# Fitting a helical minibinder to a SnoaL-like domain

An exposed β-sheet poses a chemical problem: a binder must cover its greasy side chains while accommodating the charges and backbone groups around them. The target here is a SnoaL-like domain protein from Rhodobacterales. Its site combines hydrophobic strand residues with charged side chains and a neighboring loop.

Target sequence: MHSLTGAFAAALSLATASLALADPASNSAKGAHAAYLAAINSNDLTQFLETVTDDIVFIAPDSPVMSGKGEVGPWVAGYFAAVETHWDKRSEEFVVSGGWAFERYAYVATDTMRESGETLTSTGHGVNIYRLEDDGVWRVARDIWVSGPVAQQEVSLLAGCAGGVGPC

The starting minibinder, 64 residues long, meets this surface with two helices: DFDFSGFTDEDADEFEEDLKDIYRLIYDVLREKLGFSEEKANEVASTYASYIAFHRLVRRLRRR

Modelled complex:
């Protein structure tokens, strides 16, 4: 048996390691970002739910806070039933600390209404929090987002209004 | 140029409850799990809590 057989064995070992590294998602926080985005873009609820923790929390401007798969799941199912969605995300900040990670992101979401075929585009930014779970898989534990830019002036004006003072 | 006519003490209480609740949901994980400084955790939590609580207030007022 020649050294070519040894080279194949080494290549197979590297390929096995590459498959583990190329399996996108679950063994790193950056991999969980990719898996979550891919799952959203699959428009498949089962795939989506595999990328989030059991205690997932959604915090968004257009709905009450949703806690757990029992609240998040039906909301996402309704979304996928109403539209075919495609999200593009850009990480603006990504921090890993032990079994937790923080991502600040910008997004563009293109939603095609299933009934009409009309396409709507929205933009925004948000925060994902990731957790390494006991099965060795990284999942999204929090997704917090807002649509459109957050203007400091709008926030400051409302703070005055909420206190019952200022130009309200 | 939003119209705040019809704003009540109850609206102010609901806004402040939203702000406080959303702030804590974000702040506590950043401090306790990610080890962010008080300044960094406050910056992120206050930004998202303020925007989201404000957007909800505006939606409530518009439904009237």
């Amino acid at each position: 048996m020649h050294s070519l057989t040894g080279a194949f064995a080494a290549a197979l070992s590297l390929a096995t390691a590459s498959l583990a590294l190329a399996d996108p998602a679950s063994n790193s926080a950056k991999g969980a970002h990719a898996a979550y985005l891919a799952a959203i873009n699959s428009n498949d609820l089962t795939q989506f739910l595999e990328t989030v923790t059991d205690d997932i929390v959604f915090i968004a401007p257009d709905s009450p806070v949703m806690s757990g798969k029992g609240e998040v799941g039906p909301w996402v199912a309704g979304y996928f039933a109403a539209v075919e969605t495609h999200w593009d995300k850009r990480s603006e900040e990504f921090v890993v600390s032990g079994g937790w990670a923080f991502e600040r992101y910008a997004y563009v979401a293109t939603d095609t209404m299933r009934e009409s075929g009309e396409t709507l585009t929205s933009t925004g930014h948000g925060v994902n929090i990731y957790r390494l779970e006991d099965d060795g898989v990284w999942r999204v534990a929090r997704d917090i987002w807002v649509s459109g830019p957050v203007a400091q002036q709008e926030v400051s004006l409302l703070a005055g209004c909420a206190g019952g003072v200022g130009p309200c | 140029d939003f119209d705040f006519s019809g704003f009540t003490d109850e609206d102010a209480d609901e806004f402040e409850e939203d702000l406080k609740d959303i702030y804590r949901l974000i702040y506590d994980v950043l401090r306790e799990k990610l080890g962010f400084s008080e300044e960094k955790a406050n910056e992120v939590a206050s930004t998202y809590a303020s925007y989201i609580a404000f957007h909800r207030l505006v939606r409530r007022l518009r439904r009237r």

All structures and effects described here come from computational prediction, and real binding may differ. Each variant changes binder residues and is compared with the baseline, the best design up to that point.

## The end of helix 1 and the middle of helix 2

The first variant is Lys33→Glu/Leu34→Val. In the starting design, Lys33 lies against target Trp100, and Leu34 touches target Trp100, Ala101, Phe102 and Ile129. The pair is predicted to weaken binding greatly, leaving no reliable placement for the binder. Lysine can lay its long chain and positive charge over an aromatic ring, which glutamate does poorly, but either change could be responsible.

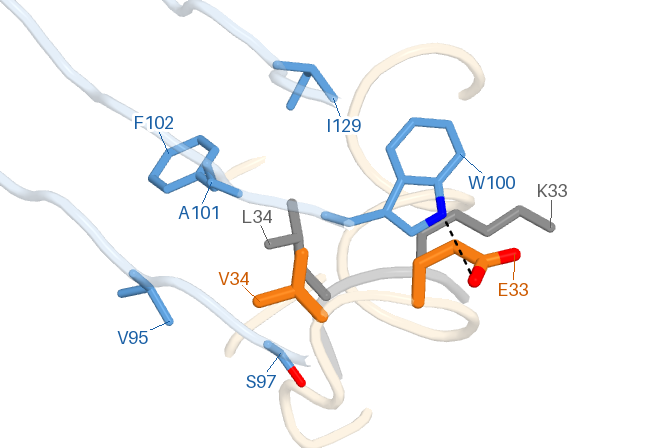
Lys33→Glu/Leu34→Val near target Trp100, Phe102 and Ile129, with old side chains gray, new ones orange and target residues blue. The close-ups each come from a single predicted structure, whose polar contacts are dashed; the description keeps to bonds found in a majority of the models.

Thr47→Glu/Phe54→Leu alters two helix 2 residues that have no consistent target contact. This variant is predicted to bind more tightly and becomes the baseline. Glu47 forms a salt bridge with target Arg104, while Leu54 stays unengaged. Binder Tyr48 gains a hydrogen bond to the backbone of target Gly126, and binder Lys40 now sits near the like charge of Arg104. The salt bridge is the likeliest benefit, though it is not tested alone.

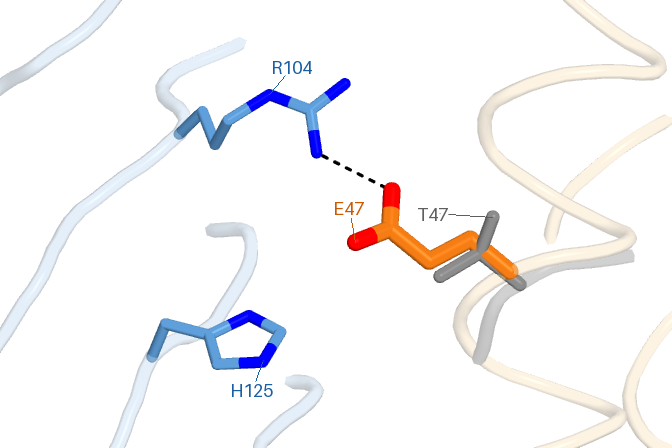
Thr47→Glu beside target Arg104 and His125.

Val29→Ile/Lys33→Glu changes two residues resting on target Trp100, with Val29 also touching target Ile129. The result is expected to be a much weaker binder, and its position on the target is uncertain. Isoleucine may crowd the site, but the glutamate shared with the first variant is also suspect.

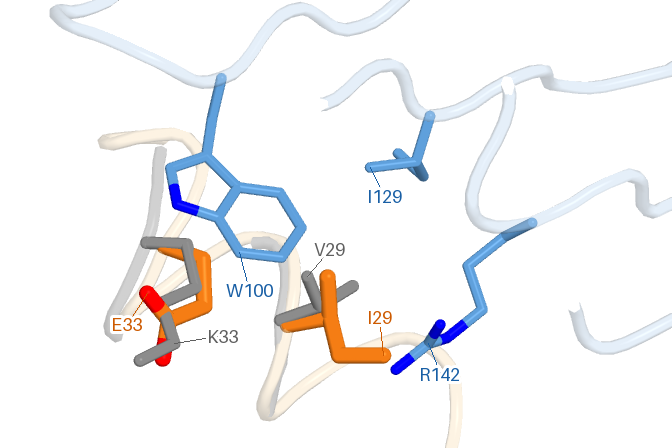
Val29→Ile/Lys33→Glu overlaid on the earlier pose, near target Trp100, Ile129 and Arg142.

In Val44→Ile/Glu47→Leu, the outgoing valine touches target Phe102 and the glutamate pairs with target Arg104. These changes are predicted to destabilize the complex severely, and no dependable arrangement emerges. Leucine cannot balance the arginine's charge, and isoleucine may be too large for its space.

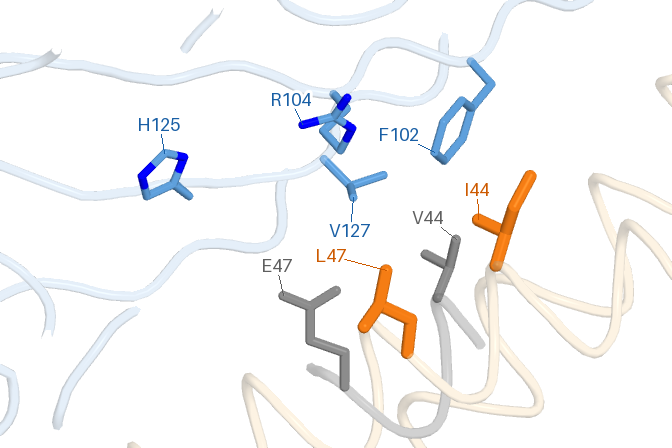
Val44→Ile/Glu47→Leu near target Phe102, Arg104 and Val127.

## The central strands and their borders

Next comes Lys33→Glu/Tyr48→Phe. Lys33 rests on target Trp100, while Tyr48 covers target His125, Gly126, Val127, Ile144 and Val146 and hydrogen-bonds to His125 and Gly126. The variant comes out far behind in the prediction. The binder shifts: Glu33 touches and hydrogen-bonds to Trp100, and Phe48 lies on target Arg104 and Val127. Binder Phe36 leaves target Phe102, and binder Lys40 loses its salt bridge to target Glu93. The new hydrogen bond apparently cannot make up for the displacement.

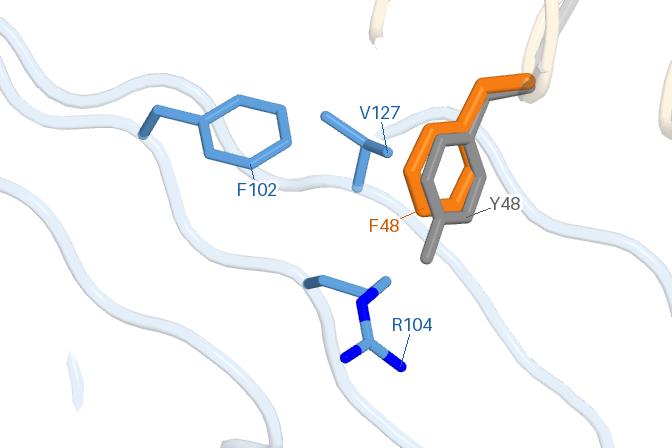
Tyr48→Phe near target Phe102, Arg104 and Val127, with the old binder overlaid on the new pose.

Val29→Ala/Arg56→Tyr acts at opposite ends of the site. Val29 contacts target Trp100 and Ile129; Arg56 touches target Pro61 and hydrogen-bonds to the backbone of target Ala60 and Ser63. Predicted binding is much weaker, with no settled pose. Alanine probably leaves a gap, and tyrosine cannot reproduce arginine's array of hydrogen-bond donors.

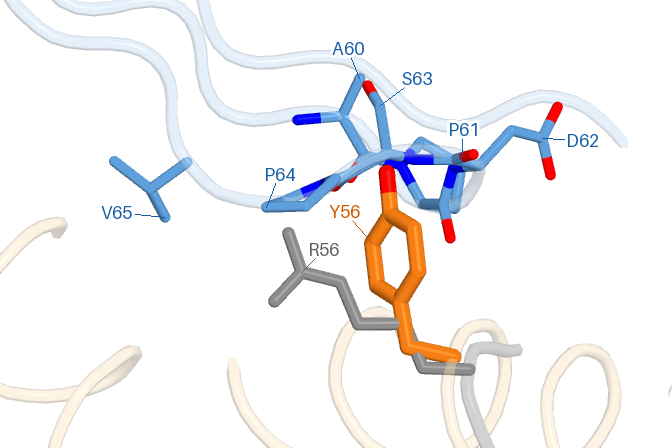
Arg56→Tyr overlaid on the earlier pose, beside the target loop from Ala60 to Val65.

Leu25→Ile/Glu47→Gln replaces a leucine lying on target Ile59 and Val65, along with the partner of target Arg104. The variant is predicted to bind far more weakly. In a shifted pose, Ile25 meets target Arg142 and Ile144, and Gln47 meets target Gln153 and Leu157. Binder Ile22 and Ile26 lose their hold on target Ile59 and Ile144, respectively. Altered branching or the missing charge could be what lets the binder slide.

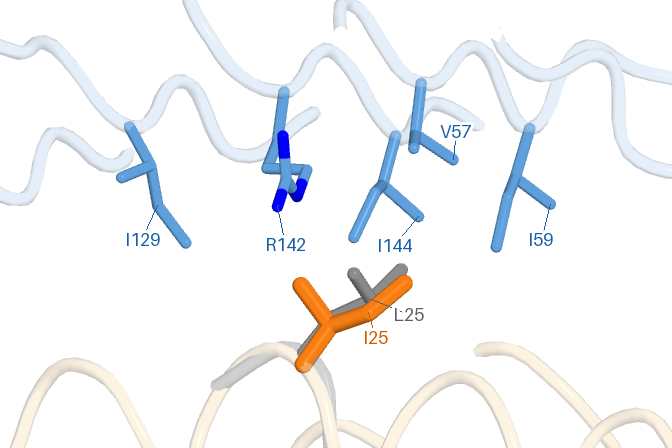
Leu25→Ile near target Ile59, Arg142 and Ile144, with the old binder overlaid on the new pose.

Phe36→Leu/Tyr48→Gly removes two rings: Phe36, between the helices, covers target Val95 and Phe102, and Tyr48 spans the central strands around target Val127. A large destabilization of the complex is predicted, and the binder finds no clear seat. Glycine likely empties the middle of the interface and loosens the helix, while leucine offers less surface than phenylalanine.

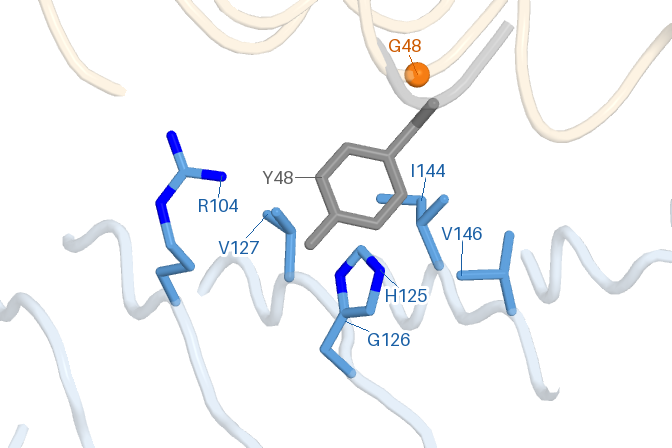
Tyr48→Gly overlaid on the earlier pose, near target His125, Val127, Ile144 and Val146.

With Ile26→Tyr/Lys33→Leu, the residues replaced touch target Ile144 and Trp100, respectively. This design falls far behind in the prediction and lacks a trustworthy pose. Tyrosine may be too bulky for the space, and leucine keeps hydrocarbon at position 33 but gives up lysine's reach and charge.

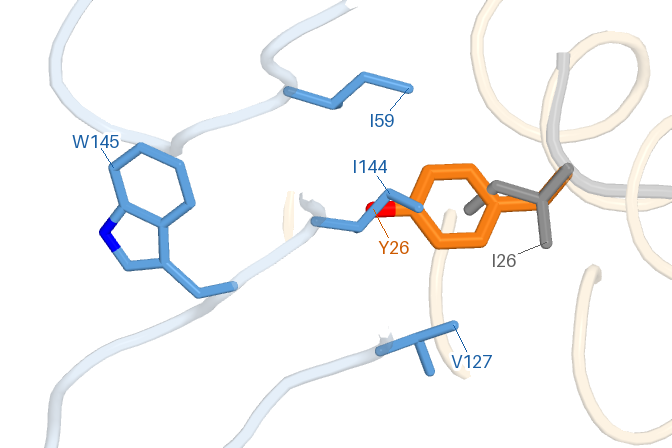
Ile26→Tyr overlaid on the earlier pose, near target Ile59, Val127 and Ile144.

Leu34→Val/Tyr48→Phe combines two changes seen separately. Leu34 touches target Trp100, Ala101 and Phe102, with a backbone hydrogen bond to target Ser97; Tyr48 both packs and hydrogen-bonds on the central strands. The combination is predicted to strengthen binding and is carried forward. Val34 keeps the Ser97 bond and now packs against target Ile129. Phe48 still covers target His125, Gly126, Val127 and Ile144, so the ring seems to matter more than the hydroxyl. Both changes previously accompanied Glu33, which casts further suspicion on that residue.

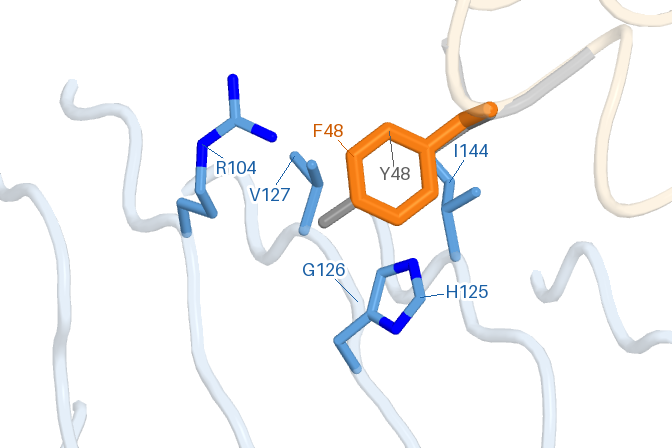
Tyr48→Phe near target His125, Gly126, Val127 and Ile144, with the old binder overlaid on the new pose.

## The flanks of the sheet

Asp1→Met/Lys33→Glu pairs a terminal residue that has no steady contact with the lysine on target Trp100. The variant is expected to be a far weaker binder, and no convincing complex forms in the model. Because position 1 lies outside the interface, Glu33 is the more likely cause.

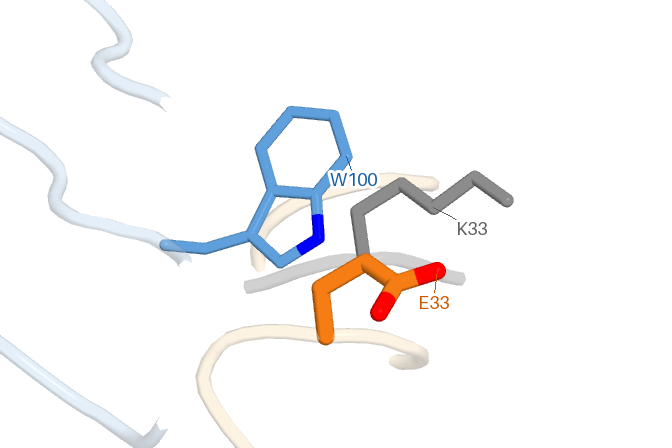
Lys33→Glu beside target Trp100.

In Glu47→Ser/Leu54→Phe, the glutamate is paired with target Arg104 and the leucine has no regular partner. Binding is predicted to weaken sharply, with the pose left unresolved. Serine cannot form the salt bridge. Yet the starting design docks with Thr47 and Phe54, so the contacts do not fully explain so large a loss.

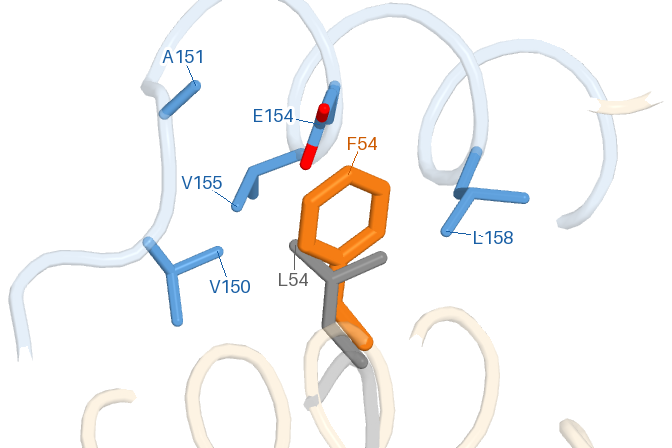
Leu54→Phe overlaid on the earlier pose, near target Val150, Glu154 and Leu158.

Lys33→Glu/Glu38→Pro changes the contact with target Trp100 and a residue early in helix 2 that makes no lasting target contact. The prediction puts this variant far behind, without a definite binding position. Proline might disturb the helix, though the loss is also consistent with the other Glu33 variants.

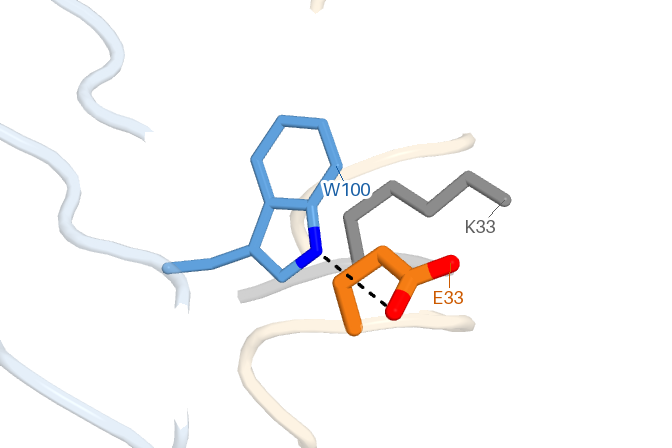
Lys33→Glu next to target Trp100.

Lys33→Glu/Val44→Ile alters the partners of target Trp100 and Phe102. It is predicted to destabilize the complex greatly, again leaving the placement uncertain. Isoleucine may overfill position 44, but both variants containing it also lose a charged contact, so its own effect remains unknown.

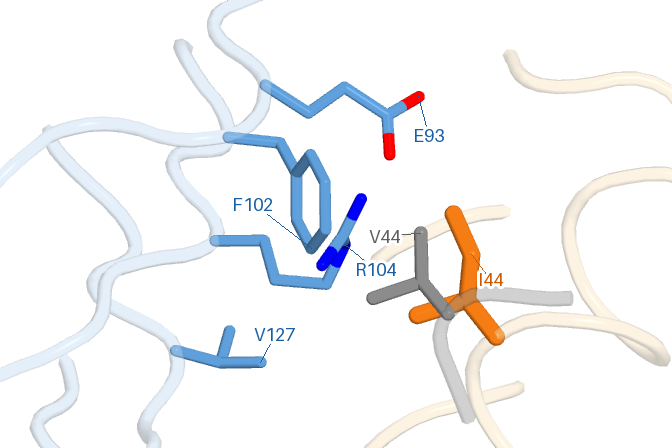
Val44→Ile near target Glu93, Phe102 and Arg104.

## Toward the target's Pro61 loop, and back across the sheet

Asp21→Glu/Tyr51→Met replaces an aspartate with no stable contact and a tyrosine lying on target Val146 and Val150. The variant is expected to be a stronger binder and becomes the baseline. Glu21 just grazes target Val65, and Met51 keeps only the Val146 contact. Flexible methionine may fit that valine better, and glutamate favors helices more than aspartate does, but the contacts alone do not explain the gain.

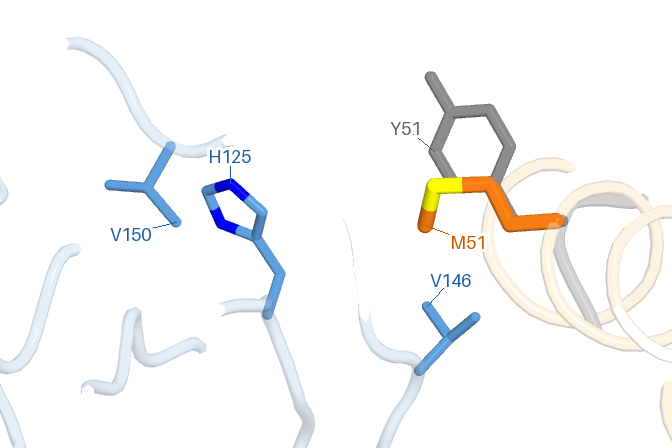
Tyr51→Met near target His125, Val146 and Val150.

Val34→Trp/His55→Tyr enlarges two residues. Val34 touches target Ile129 and bonds through its backbone to target Ser97; His55 lies on target Pro61 and Val146 and hydrogen-bonds to target Asp62. The design is predicted to bind much more weakly, with no well-defined pose. Tryptophan may not fit where leucine and valine do, and tyrosine may overshoot Asp62.

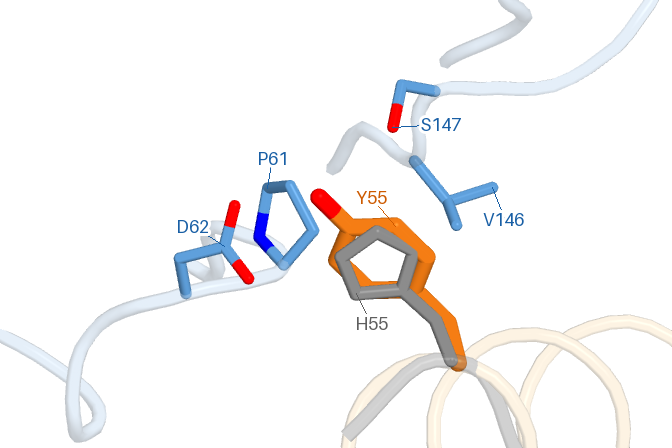
His55→Tyr overlaid on the earlier pose, near target Pro61, Asp62 and Val146.

Leu30→Tyr/Glu47→Ala replaces a leucine on target Phe102 and the glutamate paired with target Arg104. It comes out far behind in the prediction, with no credible docking. Tyrosine could crowd Phe102 while alanine leaves the arginine without its partner, and the two effects cannot be separated.

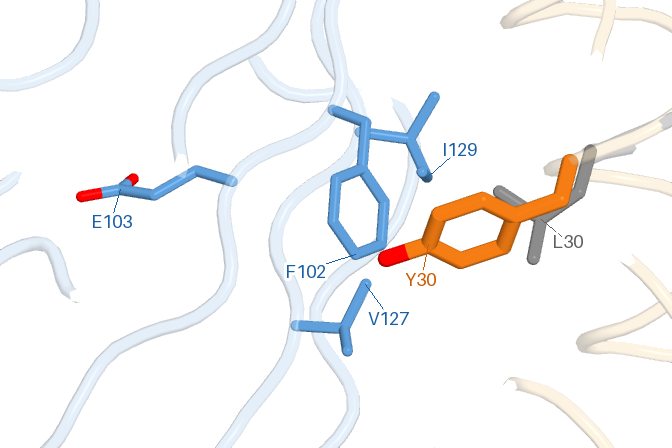
Leu30→Tyr overlaid on the earlier pose, near target Phe102, Val127 and Ile129.

## What the target asks of a binder

The best design carries Asp21→Glu/Leu34→Val/Thr47→Glu/Tyr48→Phe/Tyr51→Met/Phe54→Leu. It has a confidently modelled interface and is predicted to bind far more tightly than the starting design.

Final sequence: DFDFSGFTDEDADEFEEDLKEIYRLIYDVLREKVGFSEEKANEVASEFASMIALHRLVRRLRRR

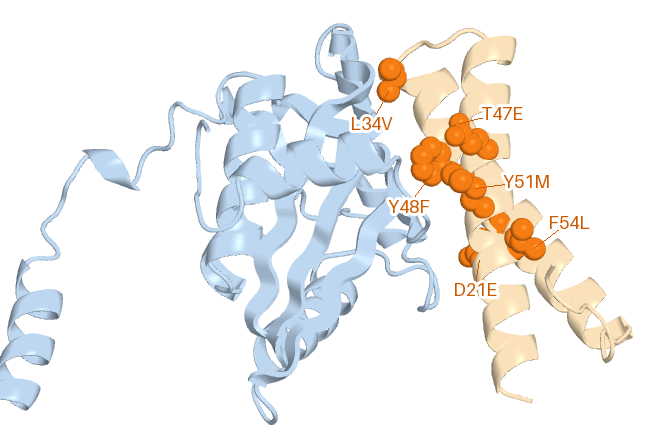
The final complex, with the target pale blue, the binder pale orange and side chains that differ from the start as orange spheres.

The predictions favor a closely fitted hydrophobic center. On the binder, Ile22, Leu25, Ile26, Val29 and Val34 supply aliphatic side chains for target Ile59, Val65, Ile144 and Ile129. Binder Leu30, Phe36 and Val44 surround target Phe102. Position 48 suits an aromatic ring over target His125 through Val127, with no need for a hydroxyl, and binder Met51 and Ile52 cover target Val146.

Around that center, the predictions favor lysine at 33 against target Trp100 and glutamate at 47 opposite target Arg104. The best design also keeps Lys40 paired with target Glu93, His55 and Arg59 with target Asp62, and Arg56 with the backbone of that loop.

Every variant that replaces Lys33 or Glu47 is predicted to be much weaker, so these are the clearest substitutions to avoid. Bulky rings at 26, 30 and 34, tyrosine at 55 or 56, and stripping down 29 or 48 also look unfavorable. Since the changes always come in pairs, positions tested repeatedly give the firmest guidance.